Antibody Fv variants against ribosomal protein bS20

Target, small ribosomal subunit protein bS20 from Bacteroidota: MHNKYYAKTTRNAIKALRNTTDKSAAEALLPKVSSMLDKLAKVKIIHANKAANLKSGIAAYVSKLA

Starting Fv, numbered sequentially along each chain: VH: QVQLVQSGAEVKKPGASVKVSCKASGYTFTRHFINWVRQATGQGLEWMGWMDPEEDDTGYAQKFQGRVTMTRNTSISTAYMELSSLRSEDTAVYYCAREPLTVSIHSDDALDVWGQGTTVTVSS VL: QSVLTQPPSVSAAPGQKVTISCSGSSSNIGDNGVYWYQQLPGTAPKLLIYSNNKRPSGIPDRFSGSKSGTSATLGITGLQTGDEADYYCGTDEPSDGGEQVFGGGTKLTVL

Here is the predicted structure of the unmutated complex.
């Protein structure tokens, strides 16, 4: 299992989303990044609680964009 | 003016270590992964590893596991690569390079900004 | 020691088109995005193509990329003498540390 690779790839996607300031573009990215987090939790690379916290954080970020 | 500027050329004897620095400017240093790639004279590119400056986390190519250490100092926006137990075949130009911020889900680790390279010569 | 196979050299006249192939496997090119670098003599590599066929800002559209199965192709049209360089393909081959693999490079000569 390539745990470091997939965790790293997901971390990069979160950074990219948080650097996206156009709301429409960020809304398009949100389900993709959320799916990556769900996959990490499903295969036990991260705990389900950590995945839920990260998903909540990126959703809040996107909701606050003008 | 995103820029990666590396330390100068090094000459080392077999068995020694070398530490190359890579100073970033023009962007928020902690937002982008830094990779190290080397290239022996007349040869192709060889990936050595990545380093996340925000989390201080790394992933190394299997070939270098146990000999390479990648670190950073975020207060001066500088990444470092240290290679120990040098051999003549480690003679190469060593590059630092930055990953872009893209949502390329699964596998797009292209390197969008490169340092100028640091020549390391290992001679007996 | 290159994981991906490229022709060692290609050549064409100014204004012509050239293609550079890159052959890999299902675990690298087959599953993952392909990126291409240009390395002009005496300089660091420069990103030309990522995600198989996308160009970073500032790269003209005469550079193109494509992927089919376990092979990728870089296309260059309207060749200029300034295009003389080494060209490298790369892609991910996932491992526990995260692994990037490259082709051995193709020297382009513009005659």
């Amino acid at each position: 299992m390539h745990n470091k690779y997939y965790a790293k790839t997901t971390r990069n996607a979160i950074k990219a989303l948080r650097n996206t300031t156009d709301k429409s573009a960020a809304e398009a990215l949100l389900p993709k990044v959320s799916s990556m987090l769900d996959k990490l939790a499903k295969v036990k690379i991260i705990h389900a609680n950590k995945a839920a916290n990260l998903k909540s954080g990126i959703a809040a970020y996107v909701s606050k964009l003008a | 003016q995103v820029q990666l500027v590396q330390s100068g050329a090094e000459v080392k004897k077999p068995g020694a270590s070398v530490k190359v620095s890579c100073k970033a400017s023009g962007y928020t240093f902690t937002r982008h992964f830094i990779n190290w790639v080397r290239q022996a004279t007349g040869q192709g590119l060889e990936w050595m590893g990545w380093m996340d400056p925000e989390e201080d986390d790394t992933g190394y190519a299997q070939k270098f596991q146990g000999r390479v250490t990648m670190t950073r100092n975020t207060s001066i926006s500088t990444a470092y690569m240290e290679l120990s137990s040098l051999r003549s075949e480690d003679t190469a130009v060593y590059y630092c390079a930055r990953e872009p911020l893209t949502v390329s889900i699964h596998s797009d680790d292209a390197l969008d900004v490169w340092g100028q390279g640091t020549t390391v010569t290992v001679s007996s | 020691q290159s994981v991906l196979t490229q022709p060692p050299s290609v050549s064409a006249a100014p204004g012509q088109k050239v293609t550079i192939s890159c052959s890999g496997s299902s675990s690298n090119i087959g599953d993952n995005g392909v990126y291409w670098y240009q390395q002009l003599p005496g300089t660091a590599p420069k990103l030309l193509i990522y995600s198989n066929n996308k160009r970073p800002s500032g790269i003209p559209d005469r550079f193109s990329g494509s992927k089919s199965g376990t092979s990728a192709t870089l296309g260059i049209t309207g060749l200029q003498t300034g295009d003389e360089a080494d060209y490298y393909c790369g892609t991910d081959e996932p491992s526990d540390g995260g692994e990037q693999v490259f082709g051995g490079g193709t020297k382009l000569t513009v005659l």

All structures and binding outcomes here were predicted by computation, and none came from an assay.

The first variant was heavy-chain W50→E/I105→D/H106→L. W50 had packed against target K8 and I105 against target K32, while H106 grazed target Y5. It ranked far worse than the starting design. No reliable pose emerged, but the new acids may have been poor substitutes for nonpolar packing along the lysine side chains.

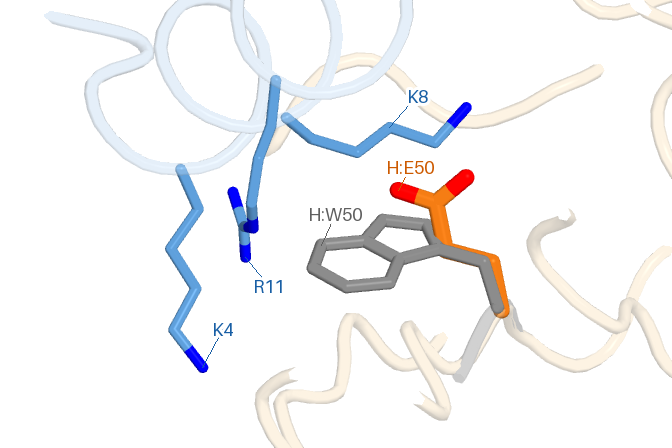
Heavy-chain W50→E laid onto the earlier pose near target K4, K8 and R11, with the old side chain gray, the new one orange and target residues blue. In every panel, a dashed line is a polar contact in that particular model; only those that persist from model to model count as bonds in the text.

Heavy-chain W50→V was paired with light-chain D92→F. W50 had rested on target K8, and D92 had packed against and hydrogen-bonded to target Y5. The modelled interface deteriorated sharply, leaving the pose uncertain. Valine offers less surface than tryptophan and phenylalanine cannot keep that hydrogen bond, so either could have been responsible.

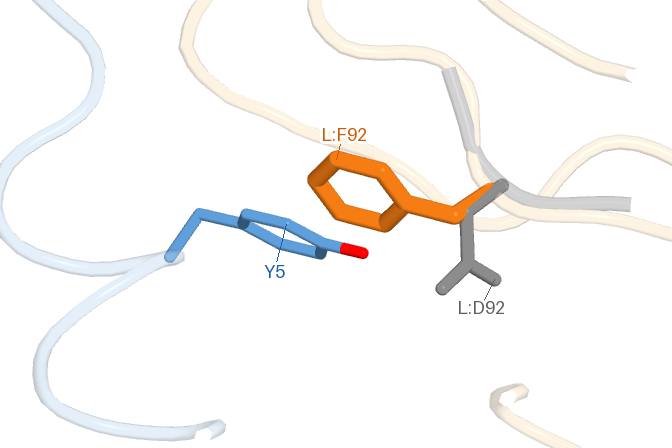
Light-chain D92→F beside target Y5, overlaid on the earlier pose.

Heavy-chain D52→L/V103→W came with light-chain G98→D. D52 had formed salt bridges to target R11 and K15, V103 had sat against target A13, L29 and V33, and G98 had skimmed target Y5. This variant ranked worse and could not be placed with confidence. Lost charge pairing and crowding of a nonpolar patch were both plausible causes.

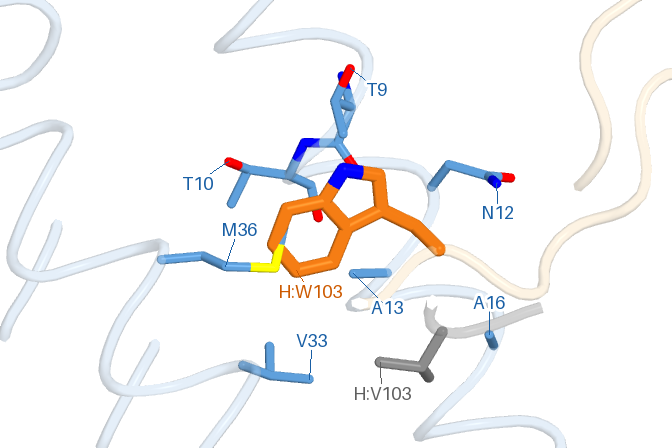
Heavy-chain V103→W on the earlier pose, near target A13, V33 and M36.

Heavy-chain E55→K and light-chain G98→N replaced residues in faint contact with target R11 and Y5, respectively. The pair ranked far worse, with no dependable pose. A lysine near target R11 may have been repelled, though its effect was not isolated.

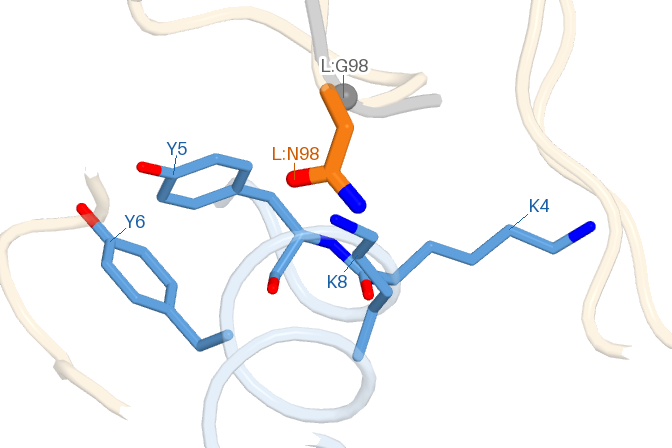
Light-chain G98→N on the earlier pose, with target K4, Y5, Y6 and K8.

Heavy-chain E54→T altered a CDR-H2 residue that had formed a salt bridge with target K15. The modelled interface deteriorated greatly. No convincing pose remained, suggesting that this charge pair helped anchor the loop to the basic helix.

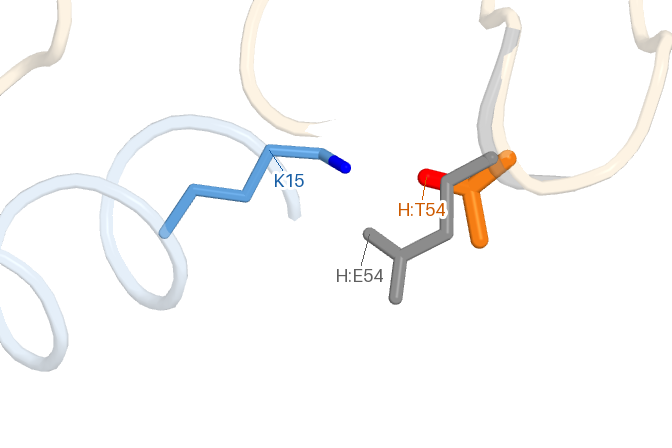
Heavy-chain E54→T beside target K15, overlaid on the earlier pose.

Heavy-chain P100→M/S107→G changed CDR-H3, where P100 had brushed target N12 and S107 had packed against target Y5. The variant ranked far better and became the incumbent. M100 still only brushed target N12, and G107 kept just a light contact with target Y5, so the contacts did not explain the gain. Removing a proline and adding a glycine may have let the loop settle more comfortably.

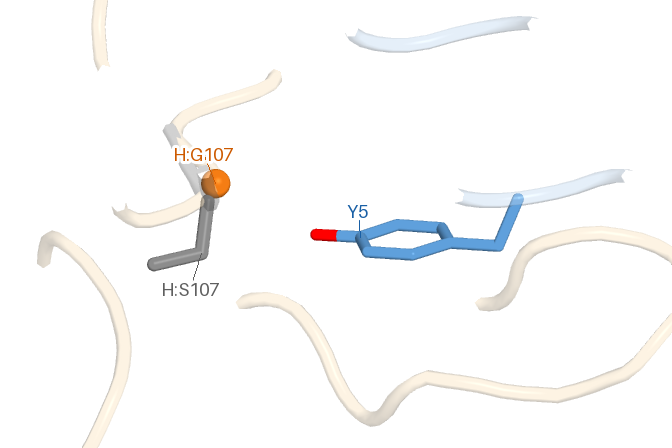
Heavy-chain S107→G next to target Y5.

On that background came heavy-chain E54→Y/L101→M/D109→E. E54 had paired with target K15 and D109 with target K8, while L101 lay against target K15, A16 and N19. The combination ranked far worse and gave no trustworthy pose. Losing the acid at heavy-chain 54 fitted the earlier threonine result, although the other changes may have contributed.

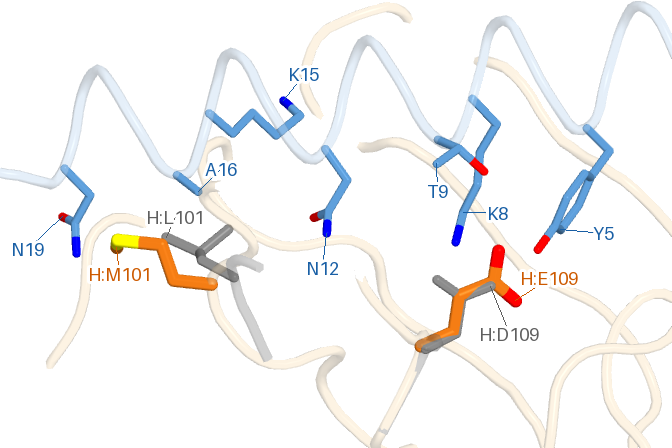
Heavy-chain L101→M/D109→E on the earlier pose, near target K8, K15, A16 and N19.

Light-chain S95→R replaced a CDR-L3 serine that had lightly touched target H2 and Y5. A large deterioration of the modelled interface followed. The pose shifted and the arginine found no stable partner, perhaps because a long cation suited this lysine-rich end of the target poorly.

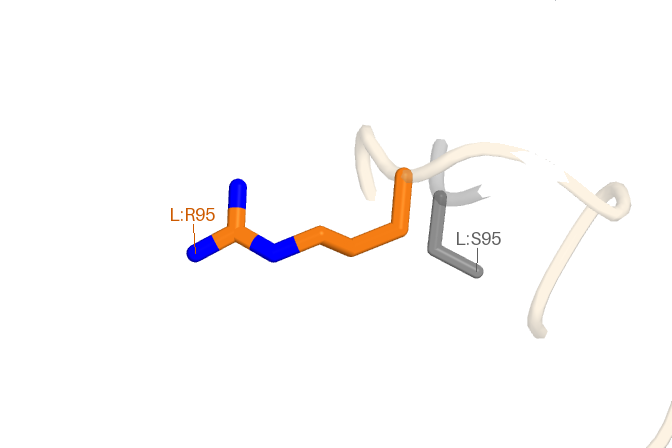
Light-chain S95→R with the old binder laid onto the new pose and no target residue close enough to draw.

Heavy-chain E55→W/S104→T was combined with light-chain D96→P. In the incumbent, E55 packed against target R11, S104 grazed target T9 and M36, and D96 grazed target M1, H2 and K4. The variant ranked far worse. W55 lay against target R11 and L54, but T104 had no consistent contact, P96 only skimmed target K4, and the backbone hydrogen bond from heavy-chain T102 to target N12 disappeared. Altered loop shapes may have outweighed the added packing.

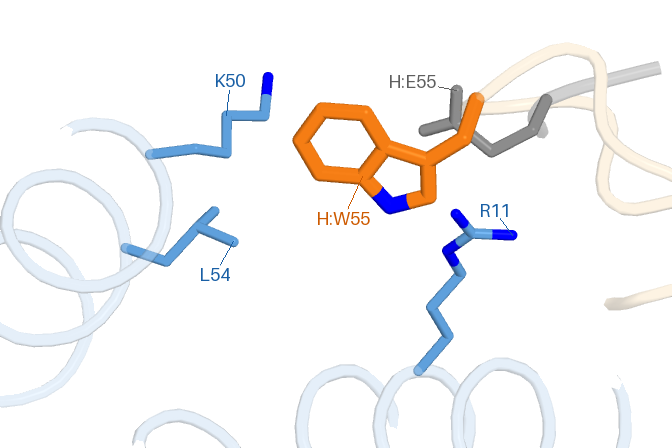
Heavy-chain E55→W with target R11, K50 and L54.

Heavy-chain E99→Q neutralized a CDR-H3 residue that had formed a salt bridge with target K8. The modelled interface improved, and the change was carried forward. Q99 made only slight contact with target K8 and N12, and heavy-chain T102 lost its backbone hydrogen bond to target N12, so the contacts offered no explanation. With heavy-chain D109 also near that lysine, the acid may have cost more to bury than it returned.

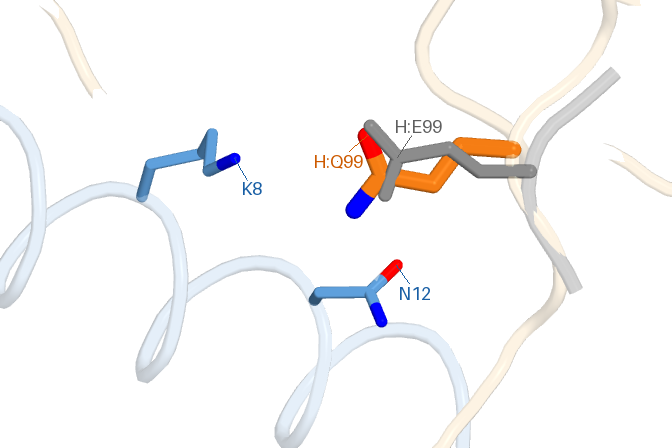
Heavy-chain E99→Q near target K8 and N12.

Light-chain P94→N replaced a proline that had packed against target H2 and Y5 and made a backbone hydrogen bond to that histidine. It ranked far worse than the incumbent. N94 held no lasting contact, although heavy-chain E55 gained packing against target R11. The proline ring probably supplied both a surface for the aromatic residues and a constraint on CDR-L3.

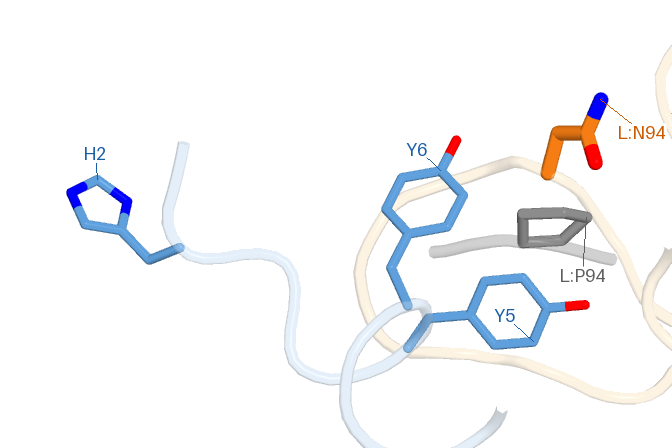
Light-chain P94→N with target H2, Y5 and Y6.

Light-chain G98→Q added a side chain where glycine had just reached target Y5 and K8. The ranking was essentially unchanged, and the incumbent stayed. The glutamine made no persistent contact, suggesting that there was room here but little for it to engage.

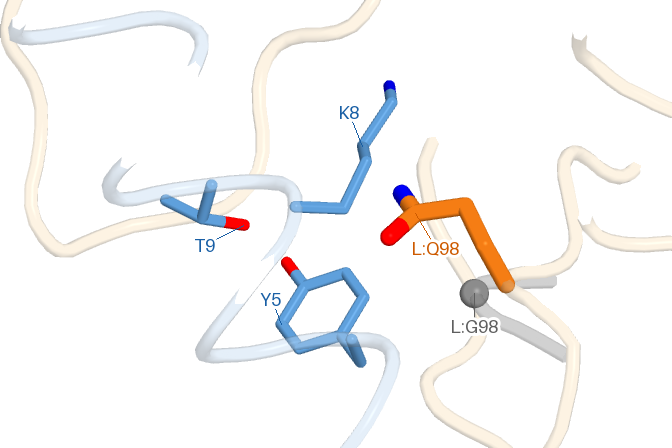
Light-chain G98→Q near target Y5, K8 and T9.

Heavy-chain R31→D was tried with light-chain S95→M/G98→T. In the incumbent their contacts were all marginal: R31 with target K15, S95 with target H2 and Y5, and G98 with target Y5 and K8. The modelled interface improved, making this the new incumbent. D31 packed against and hydrogen-bonded to target N19, M95 grazed target H2, and T98 had no stable contact. Elsewhere, light-chain E99 gained packing against target Y5 and a salt bridge to target K8, heavy-chain W50 gained packing against target K4, and heavy-chain D57 lost its packing against target R11. Swapping a cation for an acid beside a basic helix plausibly helped, but no single change could be credited.

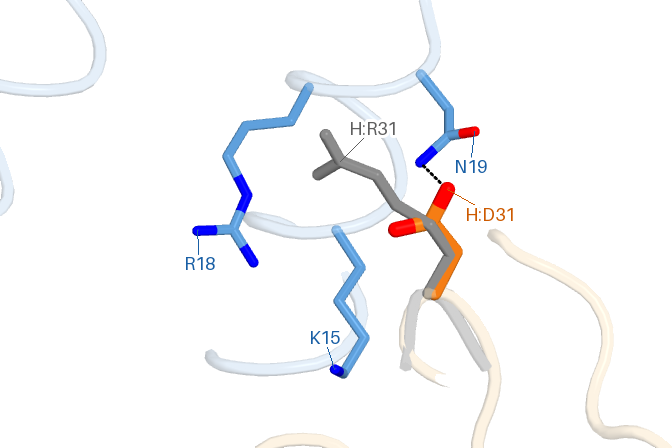
Heavy-chain R31→D with target K15, R18 and N19.

Heavy-chain E55→F replaced a glutamate that by then only brushed target R11. The variant ranked about level with the incumbent and was not kept. F55 packed against that arginine, while the salt bridge from light-chain E99 to target K8 was lost, so the effects may have cancelled.

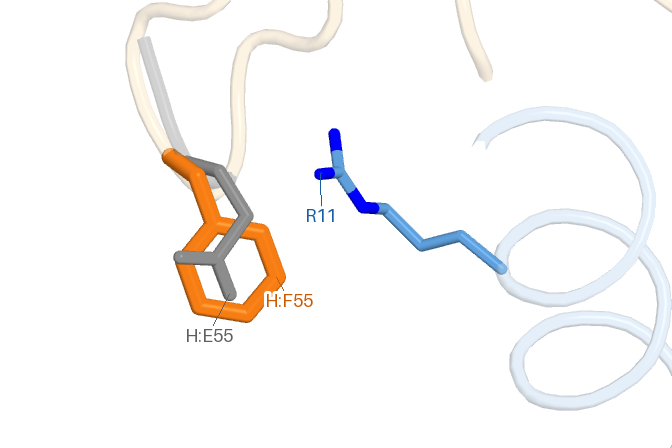
Heavy-chain E55→F beside target R11.

Heavy-chain V103→Y enlarged a residue nestled against target A13, L29, K32 and V33. The modelled interface deteriorated. The tyrosine packed against target A16 and L29 instead, and light-chain E99 lost its salt bridge to target K8. The ring was probably too large to sit where valine had, consistent with the earlier variant carrying tryptophan here.

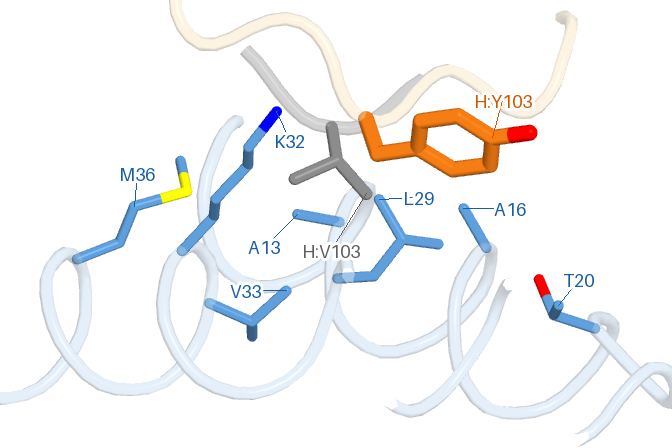
Heavy-chain V103→Y among target A13, A16, L29, K32 and V33.

Heavy-chain D31→G/E55→R/L101→W made a change in each heavy-chain CDR. D31 had hydrogen-bonded to target N19, E55 had grazed target R11, and L101 had rested on target K15, A16 and N19. This variant ranked far worse, and its pose was unresolved. A lost hydrogen bond, charge repulsion and excess bulk could each have played a part.

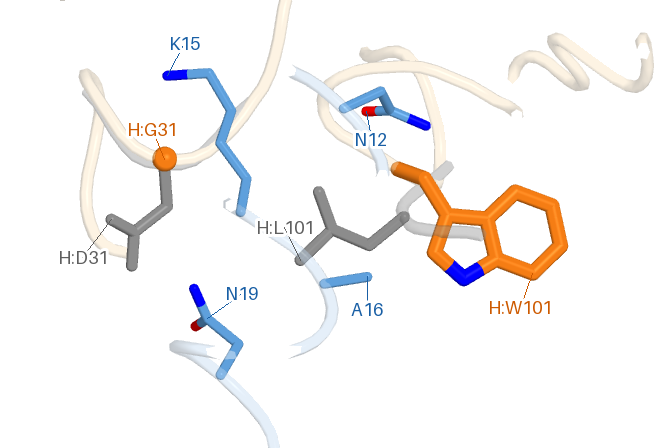
Heavy-chain D31→G/L101→W on the earlier pose, with target N12, K15, A16 and N19.

The best design overall carried heavy-chain R31→D/E99→Q/P100→M/S107→G and light-chain S95→M/G98→T. It ranked far better than the start, and its interface was predicted with confidence.

Its sequence was: VH: QVQLVQSGAEVKKPGASVKVSCKASGYTFTDHFINWVRQATGQGLEWMGWMDPEEDDTGYAQKFQGRVTMTRNTSISTAYMELSSLRSEDTAVYYCARQMLTVSIHGDDALDVWGQGTTVTVSS VL: QSVLTQPPSVSAAPGQKVTISCSGSSSNIGDNGVYWYQQLPGTAPKLLIYSNNKRPSGIPDRFSGSKSGTSATLGITGLQTGDEADYYCGTDEPMDGTEQVFGGGTKLTVL

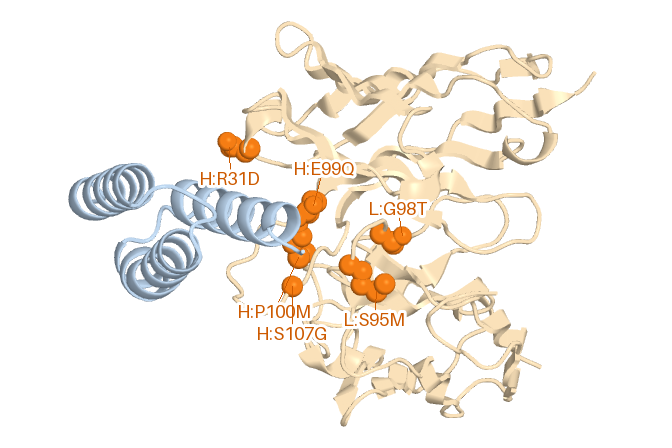
The whole final complex, with the target pale blue, the binder pale orange and side chains that differ from the start as orange spheres.

The predictions favored an acidic surface facing the target's basic helix. In the final model, heavy-chain D52 paired with target R11 and K15, heavy-chain E54 with target K15 and R18, and heavy-chain D57 with target K4 and R11. Heavy-chain D109 and light-chain E99 both met target K8. More acid was not always preferred: neutral glutamine ranked better at heavy-chain 99 and ended up hydrogen-bonded to the same lysine. Heavy-chain D31 supplied a polar partner for target N19.

They also favored well-sized packing groups. Aromatic heavy-chain F33 and W50 lay along the target's long basic side chains, heavy-chain L101 lay beside target A16, and the small heavy-chain V103 fitted the patch around target A13, L29 and V33. Light-chain P94 and D92 held target Y5, and heavy-chain M100 and G107 were favored as a pair. Heavy-chain 55 tolerated phenylalanine and light-chain 98 tolerated glutamine, neither with a gain. The clearest things to avoid for predicted binding were losing the acid at heavy-chain 54, losing the proline at light-chain 94, a bulky aromatic at heavy-chain 103 and arginine at light-chain 95. Replacing heavy-chain W50 or putting a cation at heavy-chain 55 also looked unfavorable, though these were only tried alongside other changes.